# Fitting a Helical Minibinder to a Peptidase M15A Domain

An isoleucine sat at the heart of the site, projecting from a target helix into a cluster of hydrophobic binder side chains. The target was a bacterial peptidase M15A C-terminal domain-containing protein, and the binder was a 91-residue minibinder. All structures and outcomes described here were computed, and none was measured in an experiment.

Target sequence: MILKEGVRTLGVSRELIIAFIIVNEVFRYFDYQFVVTSITDSKHSYKSLHYSGNAFDLRTRHIKDSKIIETIVNVIKERLGKDYDVVLEPDHIHIEYQPVF

Starting binder sequence: QSPFDIALQKALDNGDSEEDIEKAAIEGFLDEAEQRKQATLAAAQGDEDELRRLNDPNSQSYKNIMDAMFNLMVNRFKRYPELVAARKAAQ

That isoleucine, Ile21, formed a hydrophobic helical surface with the target's Ile17, Ile18, Phe20 and Ile22. The target's N-terminal residues and its loop from Thr9 to Ser13 bordered this surface, as did a charged rim of Glu25, Arg28 and Arg79. The binder covered the site with helices 2 and 4. Each mutant was made from, and compared with, the best design up to that point, called the working design.

## 1. R36Y+N55D

R36Y in helix 2 and N55D in helix 3 replaced binder residues that had no steady contact with the target. Predicted affinity decreased sharply, and no reliable binding geometry emerged. The contacts did not explain the loss, although both edits made the binder more negative and might have disturbed its own structure.

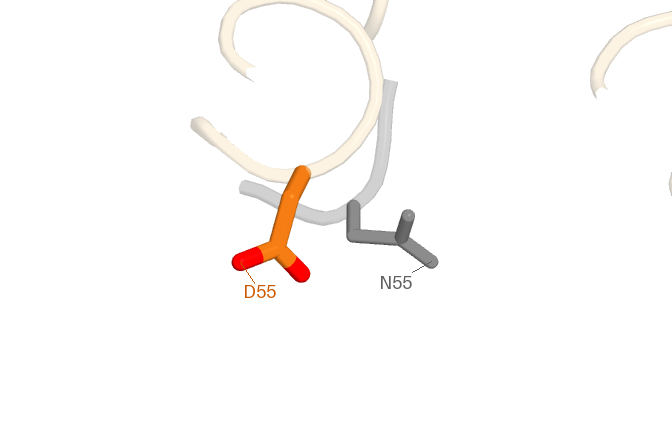
N55D overlaid on the earlier pose, with the old side chain gray, the new one orange, and no target residue (blue in other close-ups) near enough to draw. Throughout, dashed lines are the polar contacts of just the one model drawn; the text counts only contacts that most of the models share.

## 2. F29L+D67H

F29L shrank a helix 2 side chain lying against target Ile17 and Ile21, while D67H replaced a helix 4 aspartate touching target Leu10. The mutant was a far poorer predicted binder and could not be placed with confidence. Leucine may have underfilled the ring's space, but either edit could have been responsible.

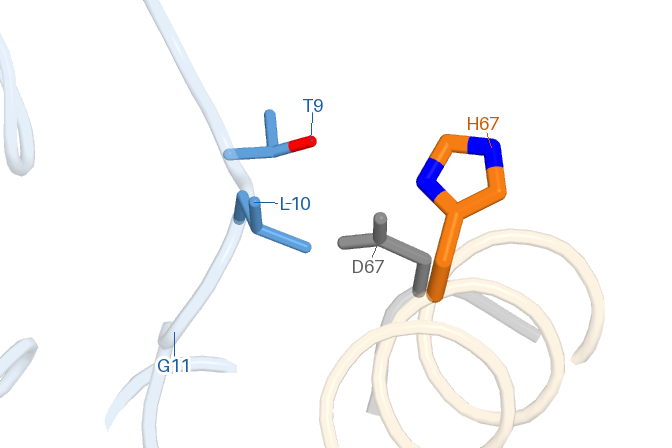
D67H overlaid on the earlier pose beside target Thr9, Leu10 and Gly11.

## 3. P81K

Binder Pro81, in helix 4, rested against target Arg28. P81K was predicted to impair binding severely, leaving the pose uncertain. A likely reason was repulsion between the new lysine and the positively charged arginine.

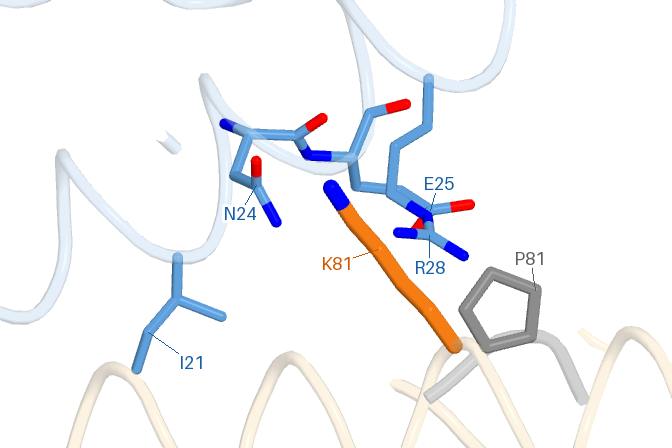
P81K overlaid on the earlier pose near target Ile21, Asn24, Glu25 and Arg28.

## 4. F77L

F77L exchanged the helix 4 ring that contacted target Ile21 for a smaller, branched side chain. This was predicted to destabilize the complex greatly, and no dependable pose was found. Leucine preserved hydrophobicity, so the ring's size or flat shape probably mattered.

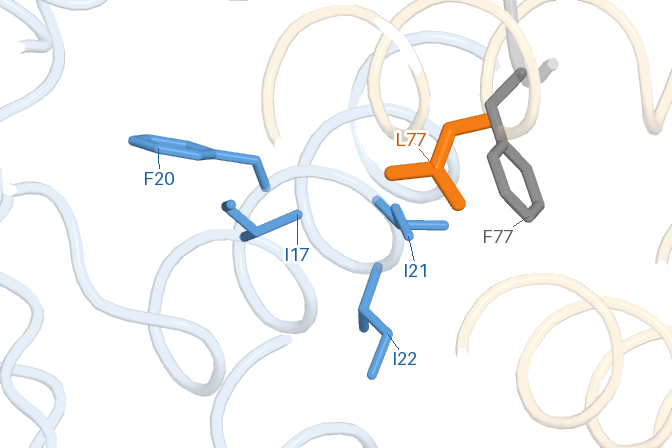
F77L overlaid on the earlier pose with target Ile17, Phe20, Ile21 and Ile22.

## 5. F70G

Binder Phe70 reached from helix 4 to target Met1, Leu3, Thr9, Ile17 and Phe20, and F70G removed its side chain entirely. Predicted affinity decreased steeply, with no well-defined complex. Glycine presumably left a cavity, and its backbone flexibility may also have weakened the helix.

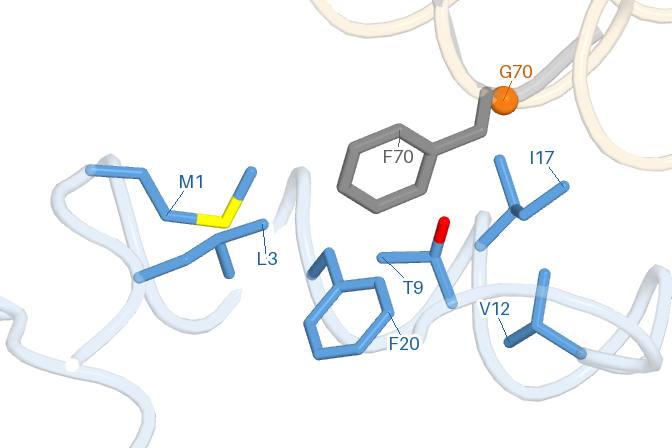
F70G overlaid on the earlier pose among target Met1, Leu3, Thr9, Val12, Ile17 and Phe20.

## 6. K63E

K63E reversed the charge of a helix 4 residue lying against target Leu10. The edit was expected to reduce affinity greatly, and the binder's placement became unreliable. No salt bridge to the target had been lost, but a carboxylate may have been unwelcome beside that leucine and one turn from the binder's own Asp67.

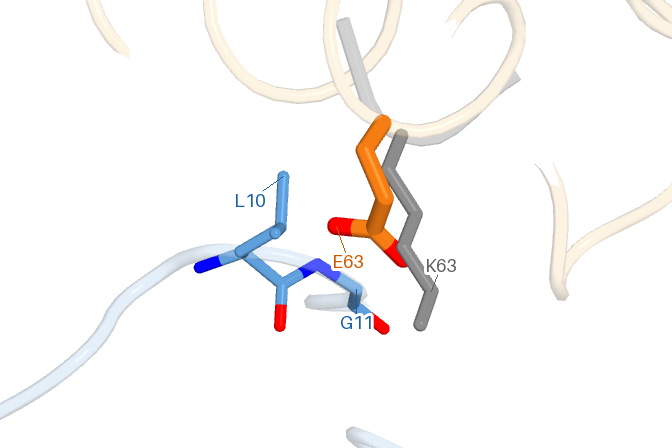
K63E overlaid on the earlier pose next to target Leu10 and Gly11.

## 7. F77A

F77A cut binder Phe77, a partner of target Ile21, back to a methyl group. The result was a much poorer predicted binder with no trustworthy pose. Alanine favors helices, so here, as with leucine, lost coverage of Ile21 was the more plausible cause.

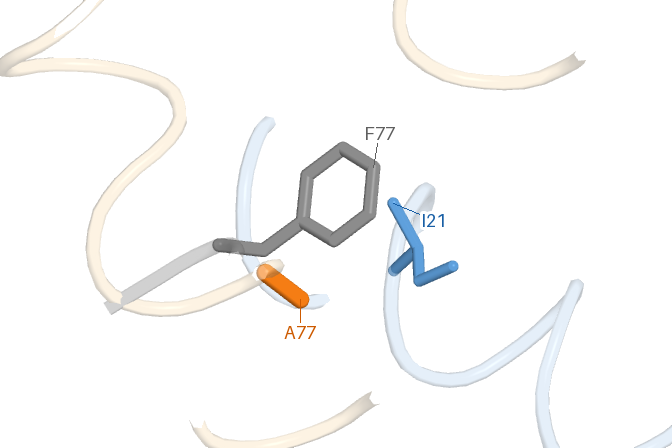
F77A overlaid on the earlier pose opposite target Ile21.

## 8. M66T+E82Q

Both edits lay in helix 4: M66T shortened a side chain touching target Ser13 and Arg14, and E82Q neutralized a salt-bridge partner of target Arg28. Together they were predicted to impair binding badly, and the pose was unresolved. Threonine's short reach and modest helix propensity offered one explanation, although the two effects could not be separated.

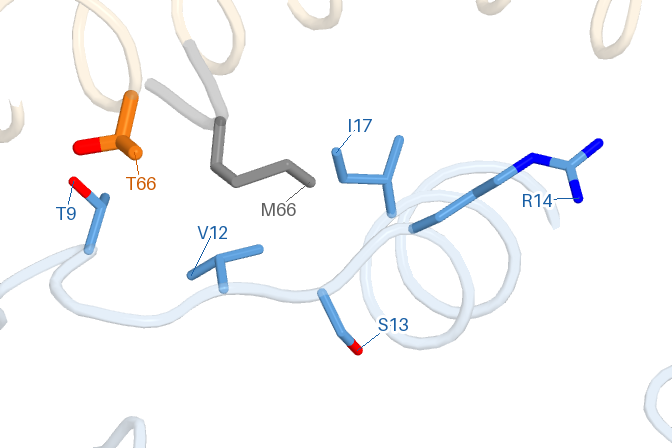
M66T with target Thr9, Val12, Ser13, Arg14 and Ile17.

## 9. E22D

Binder Glu22, in helix 2, formed a salt bridge with target Arg79 while lying near the like charge of target Glu25. E22D brought a large decrease in predicted affinity and no convincing pose. Aspartate kept the charge but was one methylene shorter, perhaps too short to reach Arg79 while still feeling repulsion from Glu25.

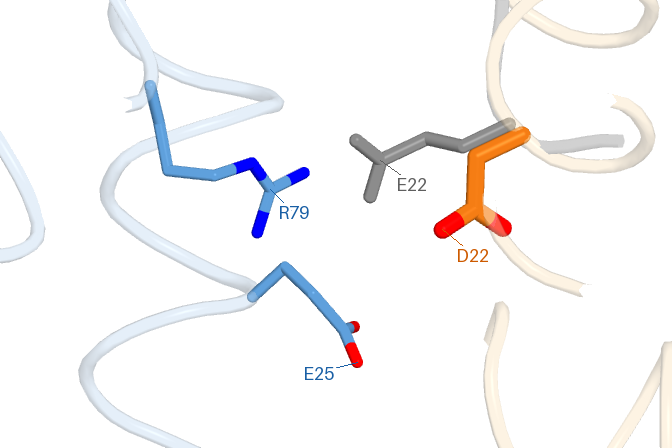
E22D overlaid on the earlier pose near target Glu25 and Arg79.

## 10. M66R+F70I

M66R placed a positive charge where helix 4 met target Ser13 and Arg14, and F70I replaced the ring touching target Met1, Leu3, Thr9, Ile17 and Phe20. The pair was predicted to destabilize the complex severely, and its arrangement remained in doubt. Repulsion from Arg14, poorer filling by isoleucine, or both could have contributed.

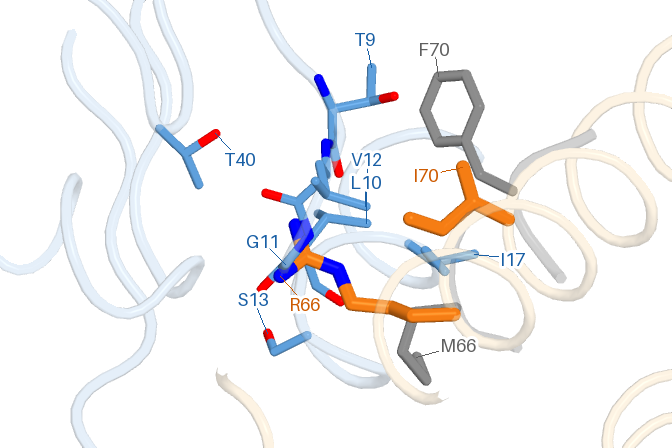
M66R+F70I overlaid on the earlier pose with target Thr9 through Ser13, Ile17 and Thr40.

## 11. E82F

E82F put an aromatic ring in place of the helix 4 glutamate that paired with target Arg28. Predicted affinity increased, and the mutant became the working design. Phe82 made no steady target contact, so the contacts did not account for the gain. This particular salt bridge was evidently dispensable.

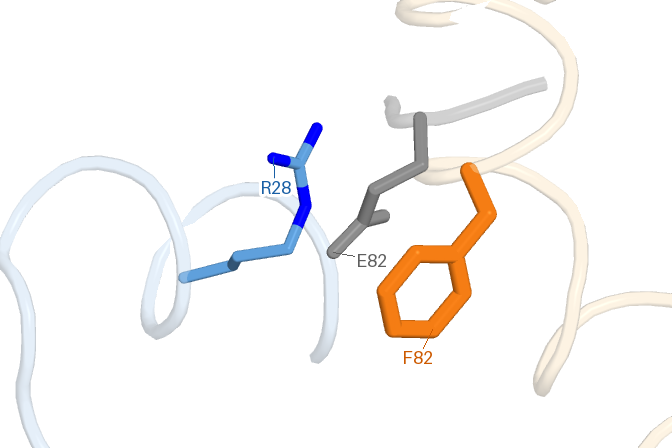
E82F near target Arg28.

## 12. E22A+F29W

In helix 2, E22A removed the carboxylate paired with target Arg79, and F29W enlarged the ring against target Ile17 and Ile21. The mutant was a far poorer predicted binder, lacking any reliable pose. The missing salt bridge and crowding by tryptophan were both plausible causes.

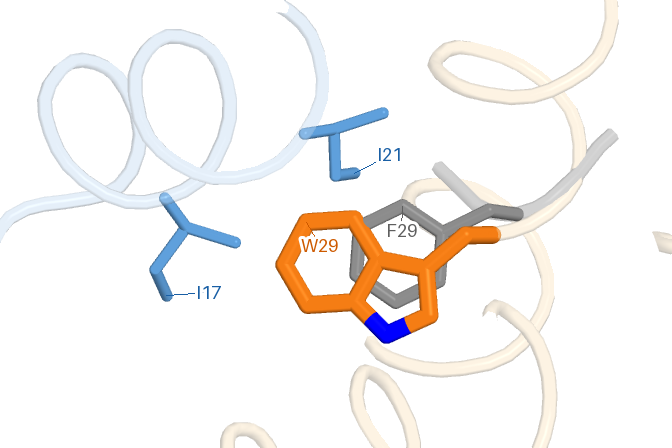
F29W beside target Ile17 and Ile21.

## 13. N64M

Binder Asn64, in helix 4, only grazed target Leu10. N64M was expected to enhance affinity and joined E82F in the working design. Methionine's contact with Leu10 was just as marginal, so new packing was an unlikely explanation. Its greater preference for helices may instead have steadied the binder.

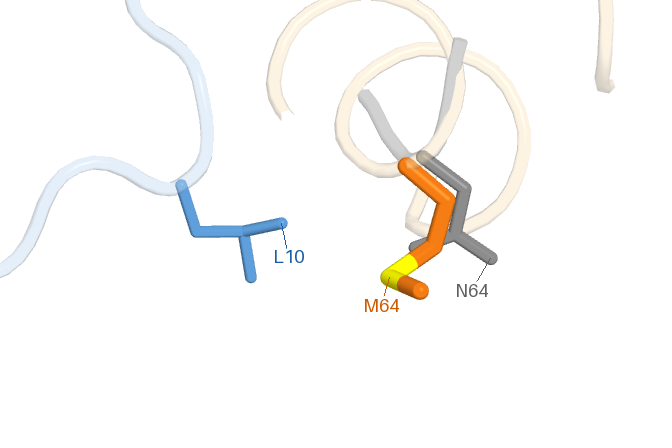
N64M near target Leu10.

## 14. F70L

In the working design, binder Phe70 touched target Met1, Leu3, Thr9, Val12, Ile17 and Phe20. F70L was predicted to impair binding greatly. Leucine still met Thr9, Val12, Ile17 and Phe20 but lost Met1 and Leu3, suggesting that a smaller hydrophobic side chain could not span the pocket.

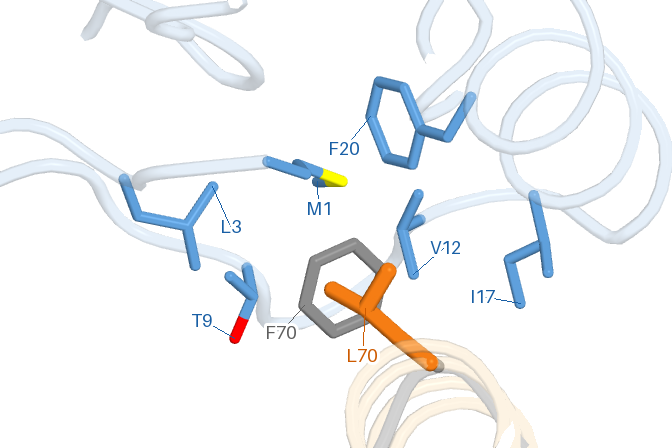
F70L among target Met1, Leu3, Thr9, Val12, Ile17 and Phe20.

## 15. M73F

Binder Met73 extended from helix 4 to target Met1, Ile17, Phe20 and Ile21. With M73F, predicted affinity decreased dramatically and the binder had no settled position. A rigid ring probably could not follow the contours that flexible methionine had fitted.

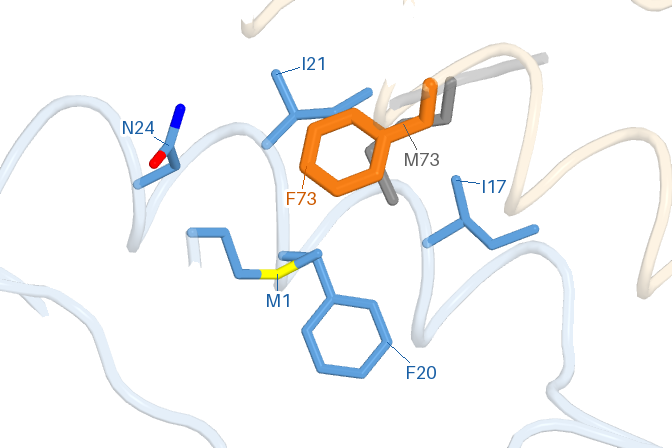
M73F with target Met1, Ile17, Phe20, Ile21 and Asn24.

## 16. K63T+P81N

K63T replaced the helix 4 lysine now touching target Leu10 and Gly11, and P81N replaced the proline against target Arg28. The combination was predicted to stabilize the complex and was carried into the working design.

Thr63 retained the Leu10 contact, while Asn81 stayed against Arg28 and added a hydrogen bond to target Asn24. Elsewhere, binder Glu18 gained a salt bridge to Arg28, and binder Glu22 came to rest against target Glu25. These new interactions may have outweighed Glu18's approach to the like charge of Glu25, but neither edit could be credited alone.

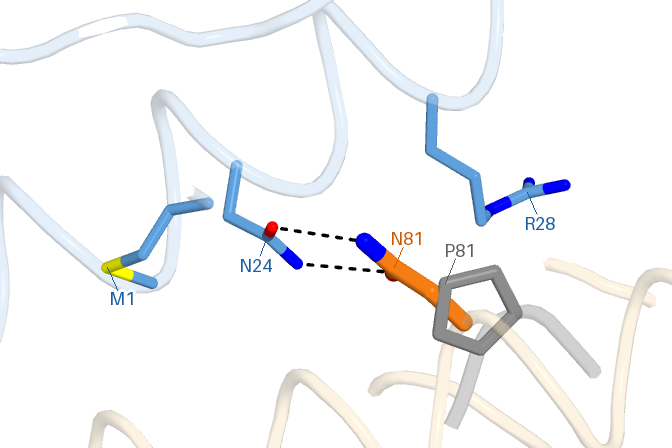
P81N near target Met1, Asn24 and Arg28, with the old binder overlaid on the new pose.

## 17. E18M

E18M removed the helix 2 charge that now paired with target Arg28 and lay near target Glu25. It was expected to reduce affinity sharply, and no credible pose remained. The salt bridge apparently mattered more than any relief from repulsion.

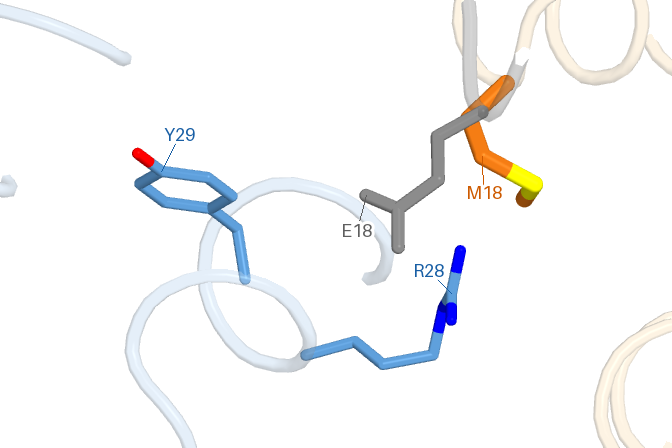
E18M beside target Arg28 and Tyr29.

## 18. E22Y

Binder Glu22 still bridged to target Arg79 while touching target Glu25. E22Y gave a much poorer predicted binder whose placement was unclear. Tyrosine added bulk and could not form the salt bridge. Together with E22D, this suggested that both charge and length counted here.

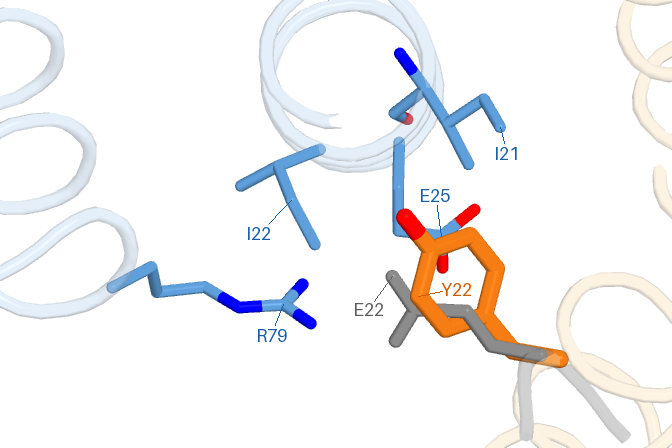
E22Y overlaid on the earlier pose with target Ile21, Ile22, Glu25 and Arg79.

## 19. F70E

F70E introduced a carboxylate where binder Phe70 now contacted target Leu3, Thr9, Val12, Ile17, Phe20 and Ile39. The edit was predicted to destabilize the complex profoundly, and no firm pose was obtained. It probably both sacrificed the ring's packing and demanded burial of a charge in a largely nonpolar pocket.

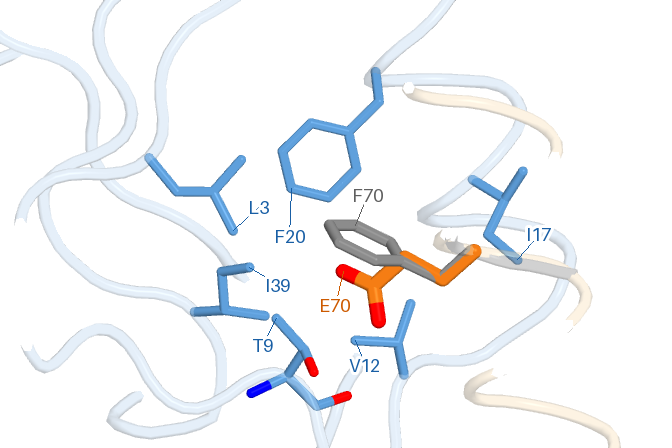
F70E overlaid on the earlier pose among target Leu3, Thr9, Val12, Ile17, Phe20 and Ile39.

## The resulting design

The best design overall was mutant 16, which carried K63T+N64M+P81N+E82F. It was a far better predicted binder than the starting design, and its interface was modelled with confidence.

Final binder sequence: QSPFDIALQKALDNGDSEEDIEKAAIEGFLDEAEQRKQATLAAAQGDEDELRRLNDPNSQSYTMIMDAMFNLMVNRFKRYNFLVAARKAAQ

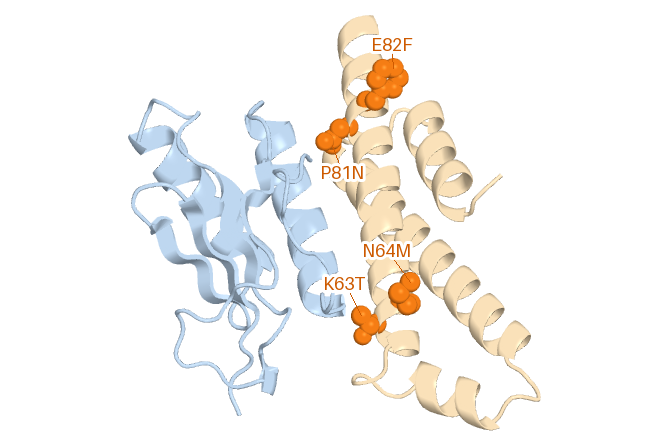
The whole final complex, with the target pale blue, the binder pale orange, and side chains that differ from the start as orange spheres.

## What the target wanted from a binder

The predictions favored a closely fitted hydrophobic center: binder Phe70 in the pocket around target Ile17 and Phe20, flexible Met73 beside it, and Phe77 over target Ile21. Binder Phe29 and Met66 also lay in this interface, although they were only ever changed alongside other edits.

At the rim, the predictions favored glutamates at binder positions 18 and 22, facing target Arg28 and Arg79. The best model also had hydrogen bonds from binder Asp67, Tyr80 and Asn81 to target Thr9, Glu25 and Asn24, respectively. Neutral polar residues at binder positions 63 and 81 were favored as a pair, and hydrophobic ones at the peripheral positions 64 and 82 each improved predicted binding.

The computed outcomes argued against shrinking binder Phe70 or Phe77, putting a ring at position 73, shortening Glu22, or removing the charge of Glu18 or Glu22. They also disfavored a negative charge at binder position 63 or 70, and a positive one at position 81, beside target Arg28.